Client: The target is an ABM domain-containing protein from Gammaproteobacteria.
Target sequence: MIGIMVQLYPKKGHEDLVQAEMKKFASTCVENESGTLMYTIVKDDTGMLGTMELYSDEKALQVHAKTDYHDELGALLKPYVEKASINRFHVLHHPTA
Starting nanobody, numbered sequentially along the chain: QVQLVESGGGLVQAGGSLRLSCAASGFTGRIRITAWYRQAPGKEREWVAAIAVSTGYTRYADSVKGRFTISRDNAKNTVYLQMNSLKPEDTAVYYCNVGADRDVIGYEDYWGQGTQVTVSA

Modelled complex:
Amino acid sequence: MIGIMVQLYPKKGHEDLVQAEMKKFASTCVENESGTLMYTIVKDDTGMLGTMELYSDEKALQVHAKTDYHDELGALLKPYVEKASINRFHVLHHPTA
Amino acid sequence: QVQLVESGGGLVQAGGSLRLSCAASGFTGRIRITAWYRQAPGKEREWVAAIAVSTGYTRYADSVKGRFTISRDNAKNTVYLQMNSLKPEDTAVYYCNVGADRDVIGYEDYWGQGTQVTVSA
Repeated sequence: MIGIMVQLYPKKGHEDLVQAEMKKFASTCVENESGTLMYTIVKDDTGMLGTMELYSDEKALQVHAKTDYHDELGALLKPYVEKASINRFHVLHHPTA
Repeated sequence: QVQLVESGGGLVQAGGSLRLSCAASGFTGRIRITAWYRQAPGKEREWVAAIAVSTGYTRYADSVKGRFTISRDNAKNTVYLQMNSLKPEDTAVYYCNVGADRDVIGYEDYWGQGTQVTVSA
């Protein structure tokens, strides 16, 4: 199981647009990708936009990364996002209740 | 090594047309997005157009919609910008930008050296 955390840096004045597009994308991922266990859009206490993601394995992450809508989101956000910081984790324990 | 080579710039009168090309070579990762940017003297670099390689999905800046067309020849790893109805405000150095995978989730942008487009009144 693989965890991903992304911090997004929208360009000034485009924060709401980027948030809206990321929410739509997150729903698309979970609906269409059985190996994408979580794709949650988050903010920290400063209002910085980000994601918390879980994938069942490396193959599931590769499927997610190569989807057509993943590439289209990249092209759509090109003018509105300055950069993204990506951190990867091996999940040691993920209990389900 | 990664190389991006732009061509097709030049001097043209307002109302004219130019076609820019950007040939990509030396990539080890999957090319995902190609784009054009431009920078006028004394201004910040601005996005012009983008195309998602896998689907052909395109996006344009409002200032160029209906006049510019981005396209790609996948066999040649070449992106084009057809610029029609050119205006003096389109005068800038045009940069090719390629976004490619570094690893499964890693992503890097690569930039060409630029090609000058000058539109005279």
Structures and binding outcomes here are all computed, so nothing below should be read as an experimental finding.

Client: Take R30G/R59W first. In CDR1, the binder's Arg30 forms a salt bridge with target Asp71 and hydrogen-bonds to the backbone of Ala65. In CDR2, Arg59 only grazes Ala75, Leu76 and Tyr80. Does the double substitution help or hurt?

Consultant: It hurts, with a large predicted loss, so the starting design stays the current lead. Trp59 now lies against the target's Asp68 and Glu72 and hydrogen-bonds to Glu72, but Gly30 holds nothing and the whole pose shifts. The likely reason is that glycine has no charge to offer Asp71.

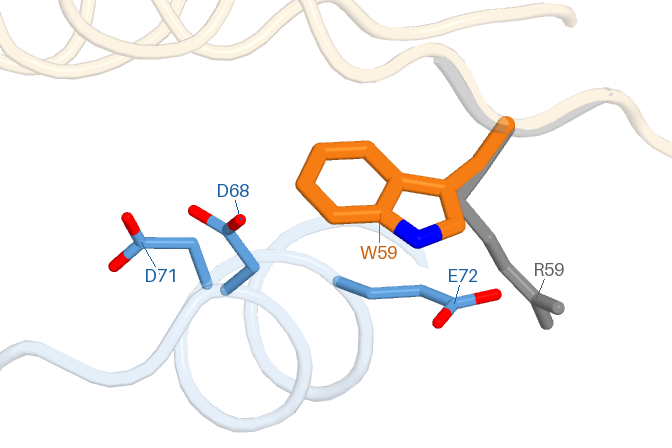
Close-up of R59W, with the old side chain in gray, the new one in orange and target residues Asp68, Asp71 and Glu72 in blue. The close-ups each come from a single predicted structure, whose polar contacts are dashed; the text follows the consensus of the predictions, so the two can differ.

Client: Next is R32K/D109T. Arg32, in CDR1, hydrogen-bonds to target His70 and both contacts and salt-bridges Asp71. Asp109, in CDR3, salt-bridges Lys78. Could this mutant boost the binder's predicted affinity for the target?

Consultant: No, it is predicted to reduce binding, by a clear margin, and the lead is unchanged. Lys32 keeps its predecessor's contacts and adds a hydrogen bond to the backbone of Ala65. Thr109 merely brushes Lys78, and the binder's Tyr107 loses its hydrogen bond to that same lysine. Losing the negative charge opposite Lys78 probably matters, though the two substitutions are not separated.

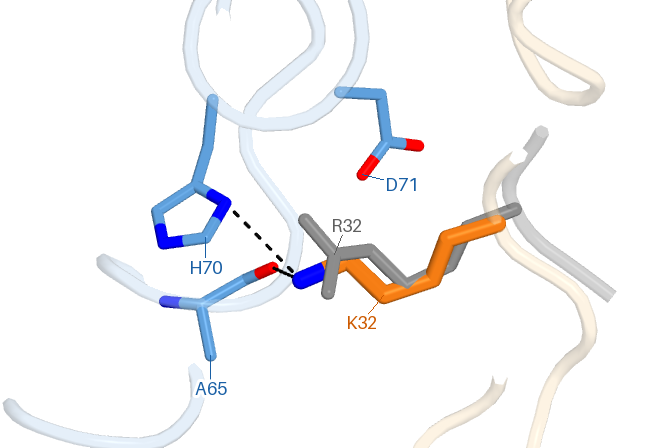
Close-up of R32K, with target residues Ala65, His70 and Asp71.

Client: Y57R/N97S, then. Tyr57 in CDR2 lies against target Glu72, Ala75 and Leu76, while Asn97 in CDR3 hydrogen-bonds to Lys78. Does the pair undermine what the current lead already does well?

Consultant: Yes, it is predicted to undermine it badly, and the lead stands. The model cannot settle on a placement for this mutant, so there are no new contacts to read. One plausible factor is the loss of tyrosine's aromatic ring beside Ala75 and Leu76.

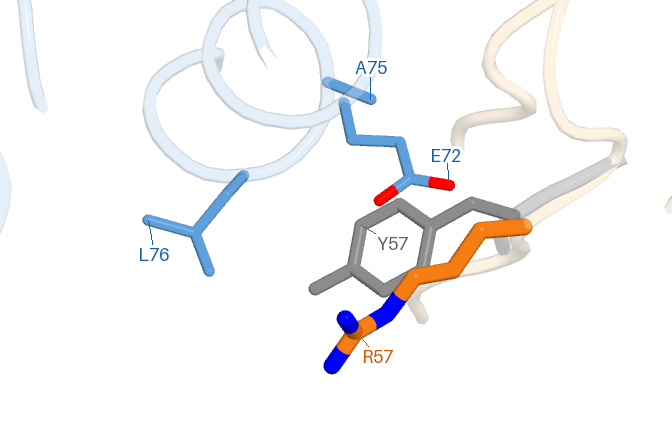
Close-up of Y57R laid onto the earlier design's pose, with target residues Glu72, Ala75 and Leu76.

Client: Now I33K/Y107D. Ile33 in CDR1 sits against target Gly74 and Ala75, and Tyr107 in CDR3 hydrogen-bonds to Lys78. Would this hurt how the binder sticks to the target?

Consultant: Yes, it's predicted to hurt, and severely. The lead does not change. Again no trustworthy arrangement emerges, so the new contacts are unknown. A charged lysine is probably a poor match for the small, uncharged surface that Ile33 covers.

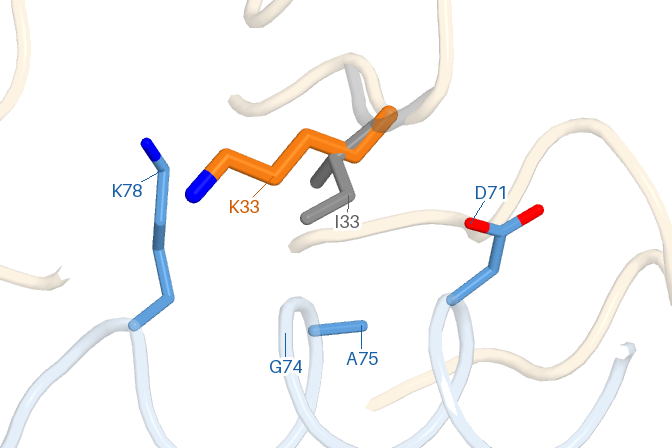
Close-up of I33K laid onto the earlier design's pose, with target residues Asp71, Gly74, Ala75 and Lys78.

Client: R32G/A52E replaces Arg32, which hydrogen-bonds to target His70 and salt-bridges Asp71. It also replaces Ala52, in CDR2, which sits against Asp71 and Glu72. Should this mutant be considered a downgrade from the current lead?

Consultant: Yes, a steep downgrade by prediction, and it is set aside. The modelled position is too uncertain to list contacts. The charges suggest a reason: the substitutions remove a positive residue and add a negative one near two target acids.

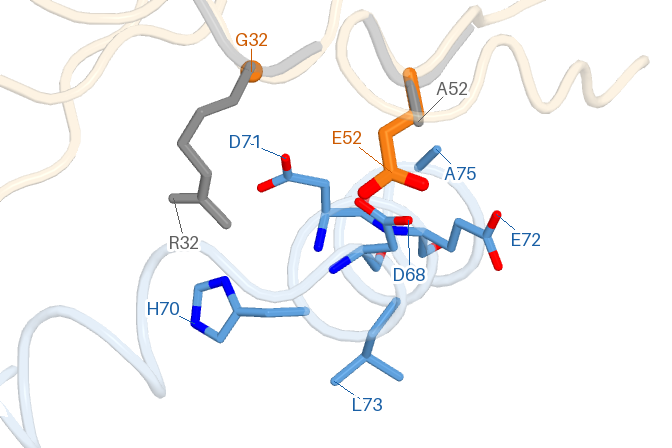
Close-up of R32G/A52E laid onto the earlier design's pose, with target residues Asp68, His70, Asp71, Glu72, Leu73 and Ala75.

Client: Consider I105F/Y107F, both in CDR3. Ile105 nestles against target Leu61 and Ile86, and Tyr107 hydrogen-bonds to Lys78. Does the pair help or hurt?

Consultant: It hurts, and the predicted drop is large. The lead holds. Phe105 now rests on Arg88 instead, Phe107 only skims Ala84 and Ile86, and neighboring Val104 loses Leu61 and Gln62. Arg32 gains a hydrogen bond to the backbone of Ala65. The bulkier Phe105 probably fits the isoleucine's site poorly.

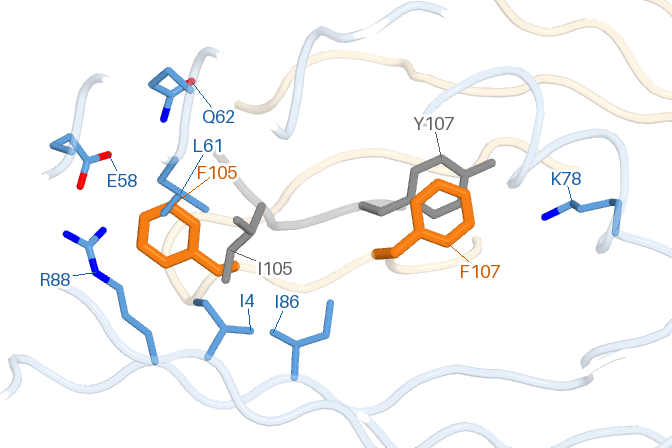
Close-up of I105F/Y107F, with target residues Ile4, Glu58, Leu61, Gln62, Lys78, Ile86 and Arg88.

Client: V53P/R59H changes two CDR2 positions. Val53 has no steady target contact, and Arg59 only grazes Ala75, Leu76 and Tyr80. Could this boost predicted affinity for the target?

Consultant: Yes, it is predicted to boost binding, so V53P/R59H is carried forward as the current lead. His59 settles against target Leu76 and Pro79 and hydrogen-bonds to Tyr80. Pro53 still touches nothing steadily. Two contacts disappear: Ala52 with Glu72, and Tyr107's hydrogen bond to Lys78. Histidine's mix of ring and polar groups plausibly suits this spot, but proline's share is unknown.

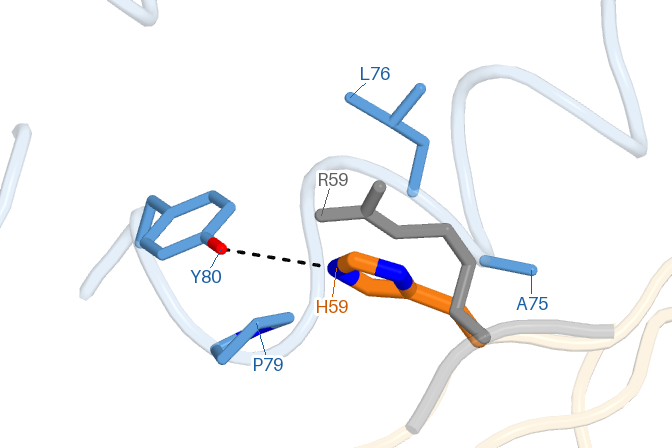
Close-up of R59H, with target residues Ala75, Leu76, Pro79 and Tyr80.

Client: On that lead, R32L/V104L removes Arg32, which hydrogen-bonds to target His70 and salt-bridges Asp71. It also replaces CDR3's Val104, which sits against Leu61 and Gln62. Does this undermine what the lead does well?

Consultant: Yes, it undermines it heavily, according to the model, and the lead remains. Leu32 finds no steady partner and Leu104 only brushes Arg88. Ile105 loses Leu61 and Arg88, while Ile33 gains Lys78. Leucine cannot supply the charge that pairs with Asp71, which is a likely part of the loss.

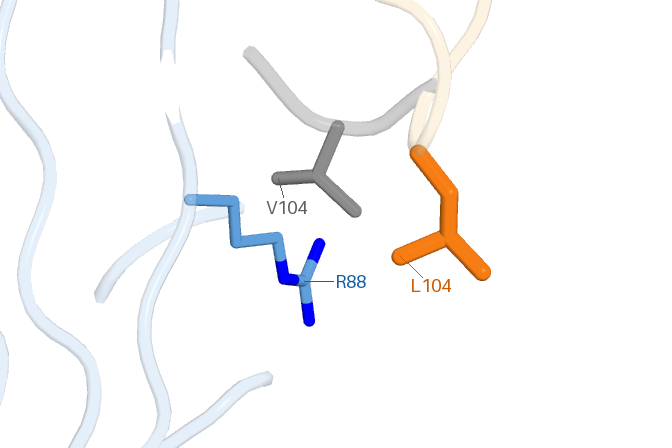
Close-up of V104L, with the old binder laid onto the new pose and target residue Arg88.

Client: H59S/N97D revisits the new His59, which touches target Leu76 and Pro79 and hydrogen-bonds to Tyr80. It also changes Asn97, which hydrogen-bonds to Lys78. Would this mutant hurt how the binder sticks to the target?

Consultant: Yes, it's predicted to hurt, plainly though not drastically. His59 and Asn97 stay in the lead. Asp97 gains a salt bridge with Lys78, and Ser59 hydrogen-bonds to the backbone of Ala75 but gives up all of histidine's contacts. Serine is probably too small to replace them.

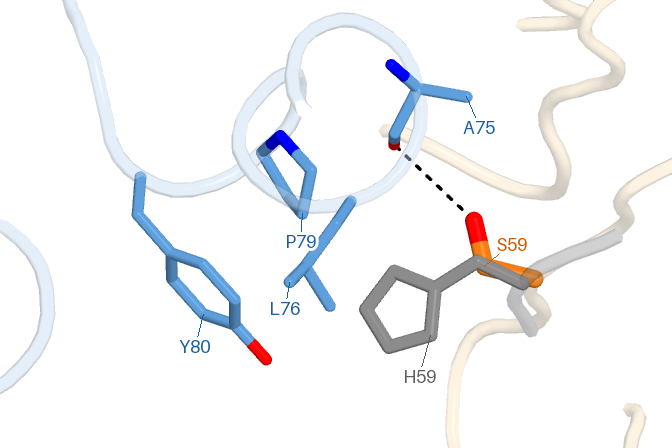
Close-up of H59S, with target residues Ala75, Leu76, Pro79 and Tyr80.

Client: For I33L/I105T, Ile33 sits against target Gly74 and Ala75, and Ile105 against Ile4, Leu61 and Arg88. Is this mutant a downgrade from the current lead?

Consultant: Yes, a clear downgrade by prediction, so it is not adopted. Leu33 keeps both contacts and adds Lys78. Thr105 just brushes Arg88, losing Ile4 and Leu61. The smaller, more polar threonine is the likelier weak point, though the pair was modelled together.

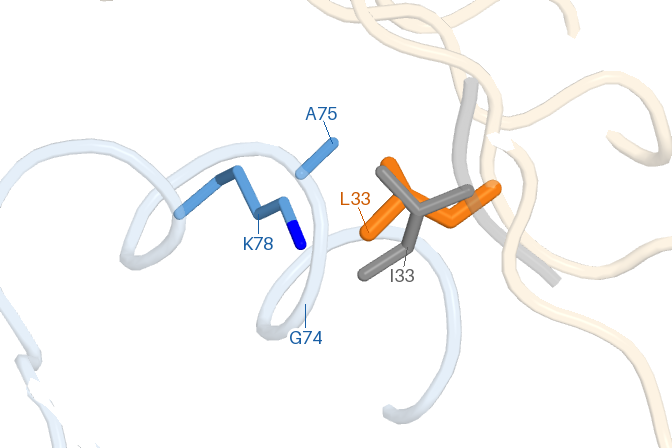
Close-up of I33L, with target residues Gly74, Ala75 and Lys78.

Client: A50S/Y57I stays within CDR2. Ala50 rests on target Ala75, and Tyr57 covers Glu72, Ala75 and Leu76. Does it help or hurt?

Consultant: It hurts, with a large predicted loss, and the lead is kept. Ser50 hydrogen-bonds to the backbone of Ala75, but Ile57 retains only Glu72. Nearby, Thr55 loses its hydrogen bond to Glu72, His59 trades Pro79 for Ala75, and Ile33 trades Gly74 for Lys78. Isoleucine lacks tyrosine's ring and reach, which may explain the thinner coverage.

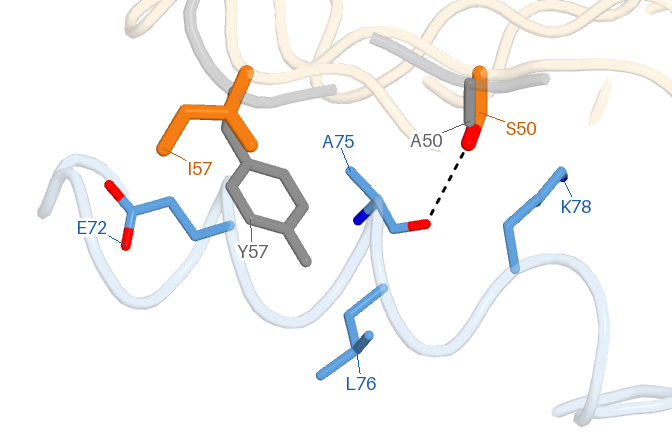
Close-up of A50S/Y57I, with target residues Glu72, Ala75, Leu76 and Lys78.

Client: R32G/Y57M takes away Arg32, with its bonds to target His70 and Asp71, and Tyr57, with its contacts to Glu72, Ala75 and Leu76. Could it boost predicted affinity?

Consultant: No, it is expected to reduce binding, and by a lot. The lead is unaffected. Gly32 contacts nothing steadily, Met57 keeps only Glu72, and the pose shifts. Thr55 loses Glu72 and Ala50 loses Ala75. Ile33 gains Lys78, His59 gains Ala75, and Ser54's backbone hydrogen-bonds to Asp71. Losing both the charge and the aromatic ring is a reasonable explanation.

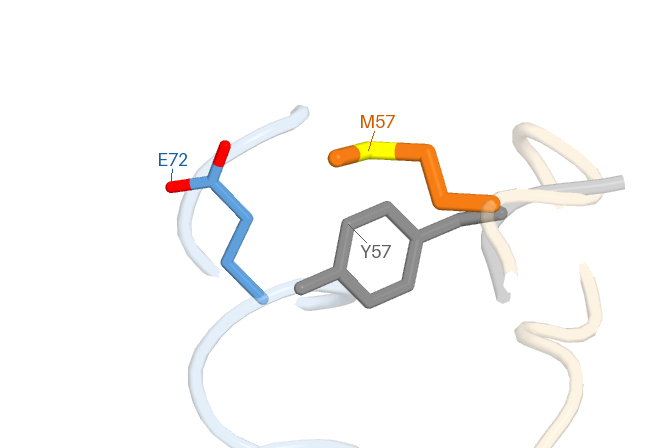
Close-up of Y57M, with the old binder laid onto the new pose and target residue Glu72.

Client: I33L/S54N pairs Ile33, against target Gly74 and Ala75, with CDR2's Ser54, which hydrogen-bonds to Asp71. Does it undermine what the lead does well?

Consultant: No, it keeps pace: predicted binding is about the same, so the lead is not replaced. Leu33 holds its two contacts and adds Lys78, and Asn54 still hydrogen-bonds to Asp71. Both substitutions are like for like, one greasy and one polar, which fits the level result.

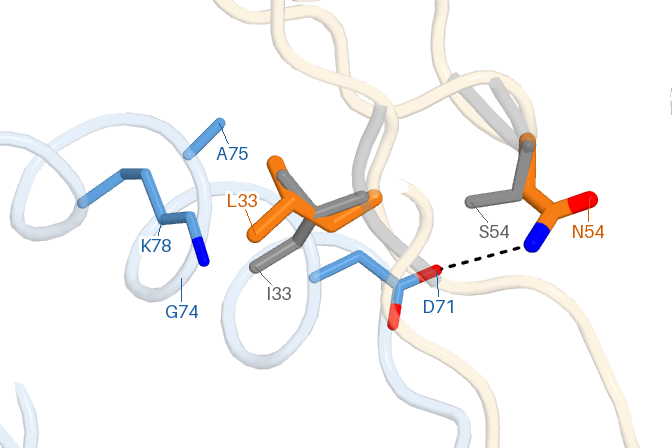
Close-up of I33L/S54N, with target residues Asp71, Gly74, Ala75 and Lys78.

Client: S54P/Y57S also touches Ser54, with its hydrogen bond to target Asp71, and Tyr57, against Glu72, Ala75 and Leu76. Would it hurt how the binder sticks?

Consultant: Yes, it's predicted to hurt greatly, and the lead stays put. No dependable placement comes out of the model, so contacts cannot explain the result. Proline's side chain cannot hydrogen-bond, and serine is far smaller than tyrosine; either could contribute.

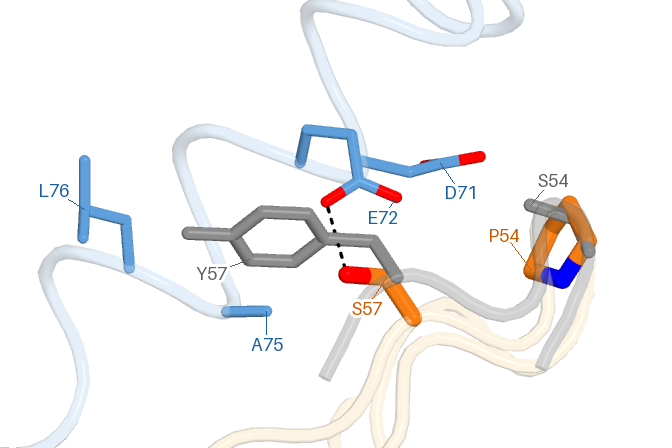
Close-up of S54P/Y57S, with target residues Asp71, Glu72, Ala75 and Leu76.

Client: R32S/D109P removes two charged residues: Arg32, bonded to target His70 and Asp71, and Asp109, salt-bridged to Lys78. Is it a downgrade?

Consultant: Yes, a severe downgrade in the predictions, and it is dropped. Neither Ser32 nor Pro109 makes a steady contact, and the pose shifts. Ile33 and Ala50 gain Lys78 and Pro53 gains Asp71, but Thr55's hydrogen bond to Glu72, Tyr57's contact with Leu76 and Ile105's with Leu61 all go. The loss of two opposite-charge pairings probably weighs most.

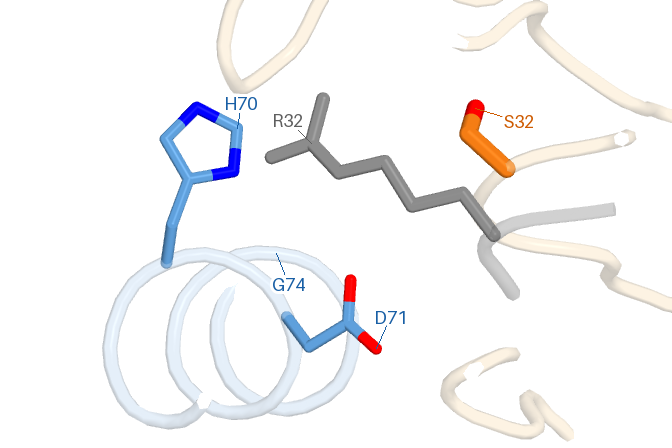
Close-up of R32S, with target residues His70, Asp71 and Gly74.

Client: R30S/T55S affects Arg30, which hydrogen-bonds to the backbone of target Ala65 and salt-bridges Asp71. Thr55, in CDR2, touches Asp68 and Glu72 and hydrogen-bonds to Glu72. Does it help or hurt?

Consultant: It hurts, again by a large predicted margin, leaving the lead as it is. Ser30 reaches nothing steadily, and Ser55 keeps Asp68 but loses Glu72. Serine at 30 lacks arginine's length and charge, a likely contributor.

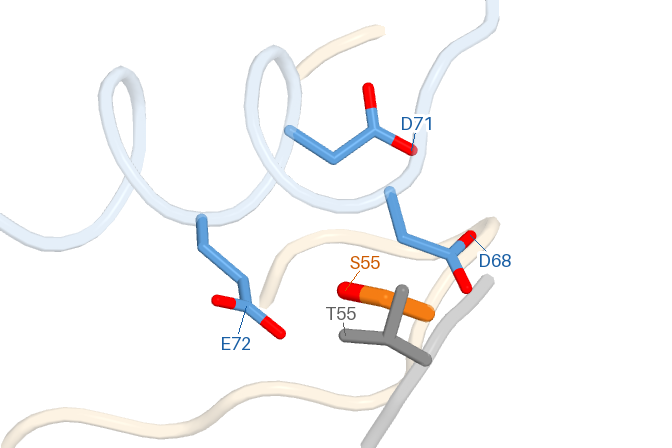
Close-up of T55S, with target residues Asp68, Asp71 and Glu72.

Client: T34M/G106H changes Thr34 in CDR1 and Gly106 in CDR3. Neither has a steady target contact. Could it boost predicted affinity?

Consultant: Yes, it is predicted to boost binding, and T34M/G106H joins V53P/R59H in the current lead. The contacts don't explain why: Met34 still touches nothing steadily, His106 only brushes target Ile86, and the binder's Ala35 even loses Lys78.

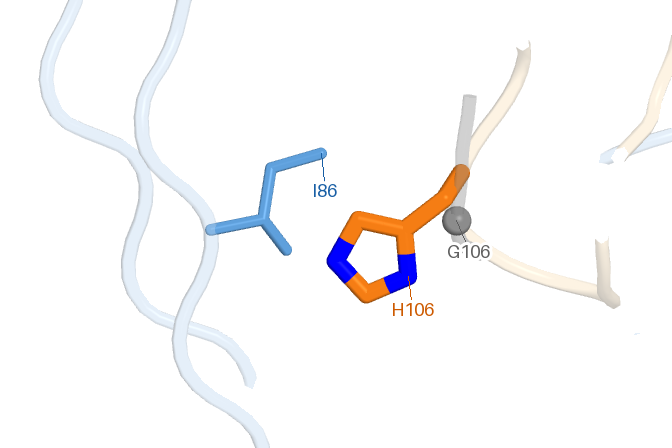
Close-up of G106H, with target residue Ile86.

Client: G99V/R102V replaces two CDR3 residues, Gly99 and Arg102, that also lack steady target contacts. Does it undermine what the lead does well?

Consultant: No, it is predicted to build on it, so both substitutions are carried forward. Val99 now rests against target Lys78, and framework Tyr37 gains a hydrogen bond to the same lysine. Val102 makes no steady contact. Valine's added bulk at 99 may help, but its partner's effect is not isolated.

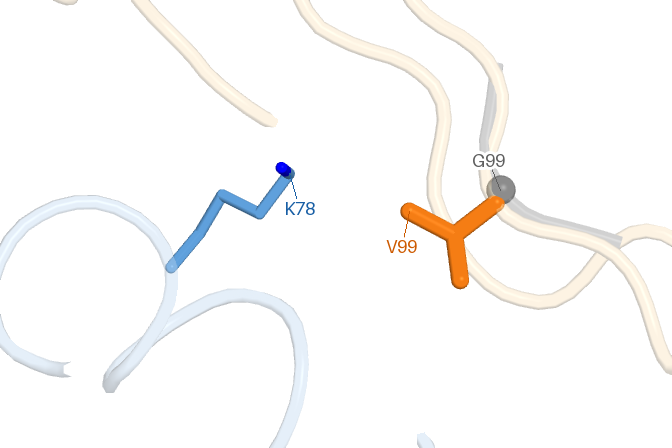
Close-up of G99V, with target residue Lys78.

Client: Which design is the overall best, then?

Consultant: This last lead, which combines V53P/R59H, T34M/G106H and G99V/R102V. It is predicted to bind far better than the starting design.
Final nanobody: QVQLVESGGGLVQAGGSLRLSCAASGFTGRIRIMAWYRQAPGKEREWVAAIAPSTGYTHYADSVKGRFTISRDNAKNTVYLQMNSLKPEDTAVYYCNVVADVDVIHYEDYWGQGTQVTVSA

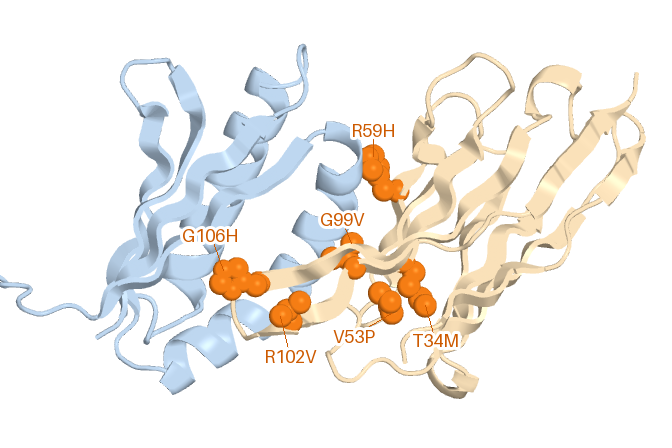
The whole final complex, with the target in pale blue, the binder in pale orange and the side chains that differ from the start as orange spheres.

Client: What does this target want from a binder?

Consultant: The predictions favor matching its charges first. Target Asp71 calls for positive side chains at 30 and 32: every mutant that loses either charge falls far behind, though always alongside a second substitution. Lysine at 32 keeps the contacts, but its own effect is unresolved. Target Lys78 favors an acid at 109, and Asn97 is probably best left alone.

Next comes shape. Position 57 favors tyrosine, since arginine, isoleucine, methionine and serine all come with large predicted losses. Position 105 favors isoleucine against Ile4, Leu61, Ile86 and Arg88; phenylalanine and threonine both accompany losses. Position 33 wants an uncharged, greasy residue, and leucine looks tolerable. Histidine at 59 looks better than serine or tryptophan, with the usual doubt about paired substitutions.

Around target Asp71 and Glu72, the predictions favor keeping a small polar residue such as serine or asparagine at 54 and threonine at 55, and avoiding glutamate at 52 and proline at 54. Finally, positions without steady contacts, such as 34, 53 and 102, still deserve attention: substitutions there belong to pairs predicted to help, even where the contacts don't show how.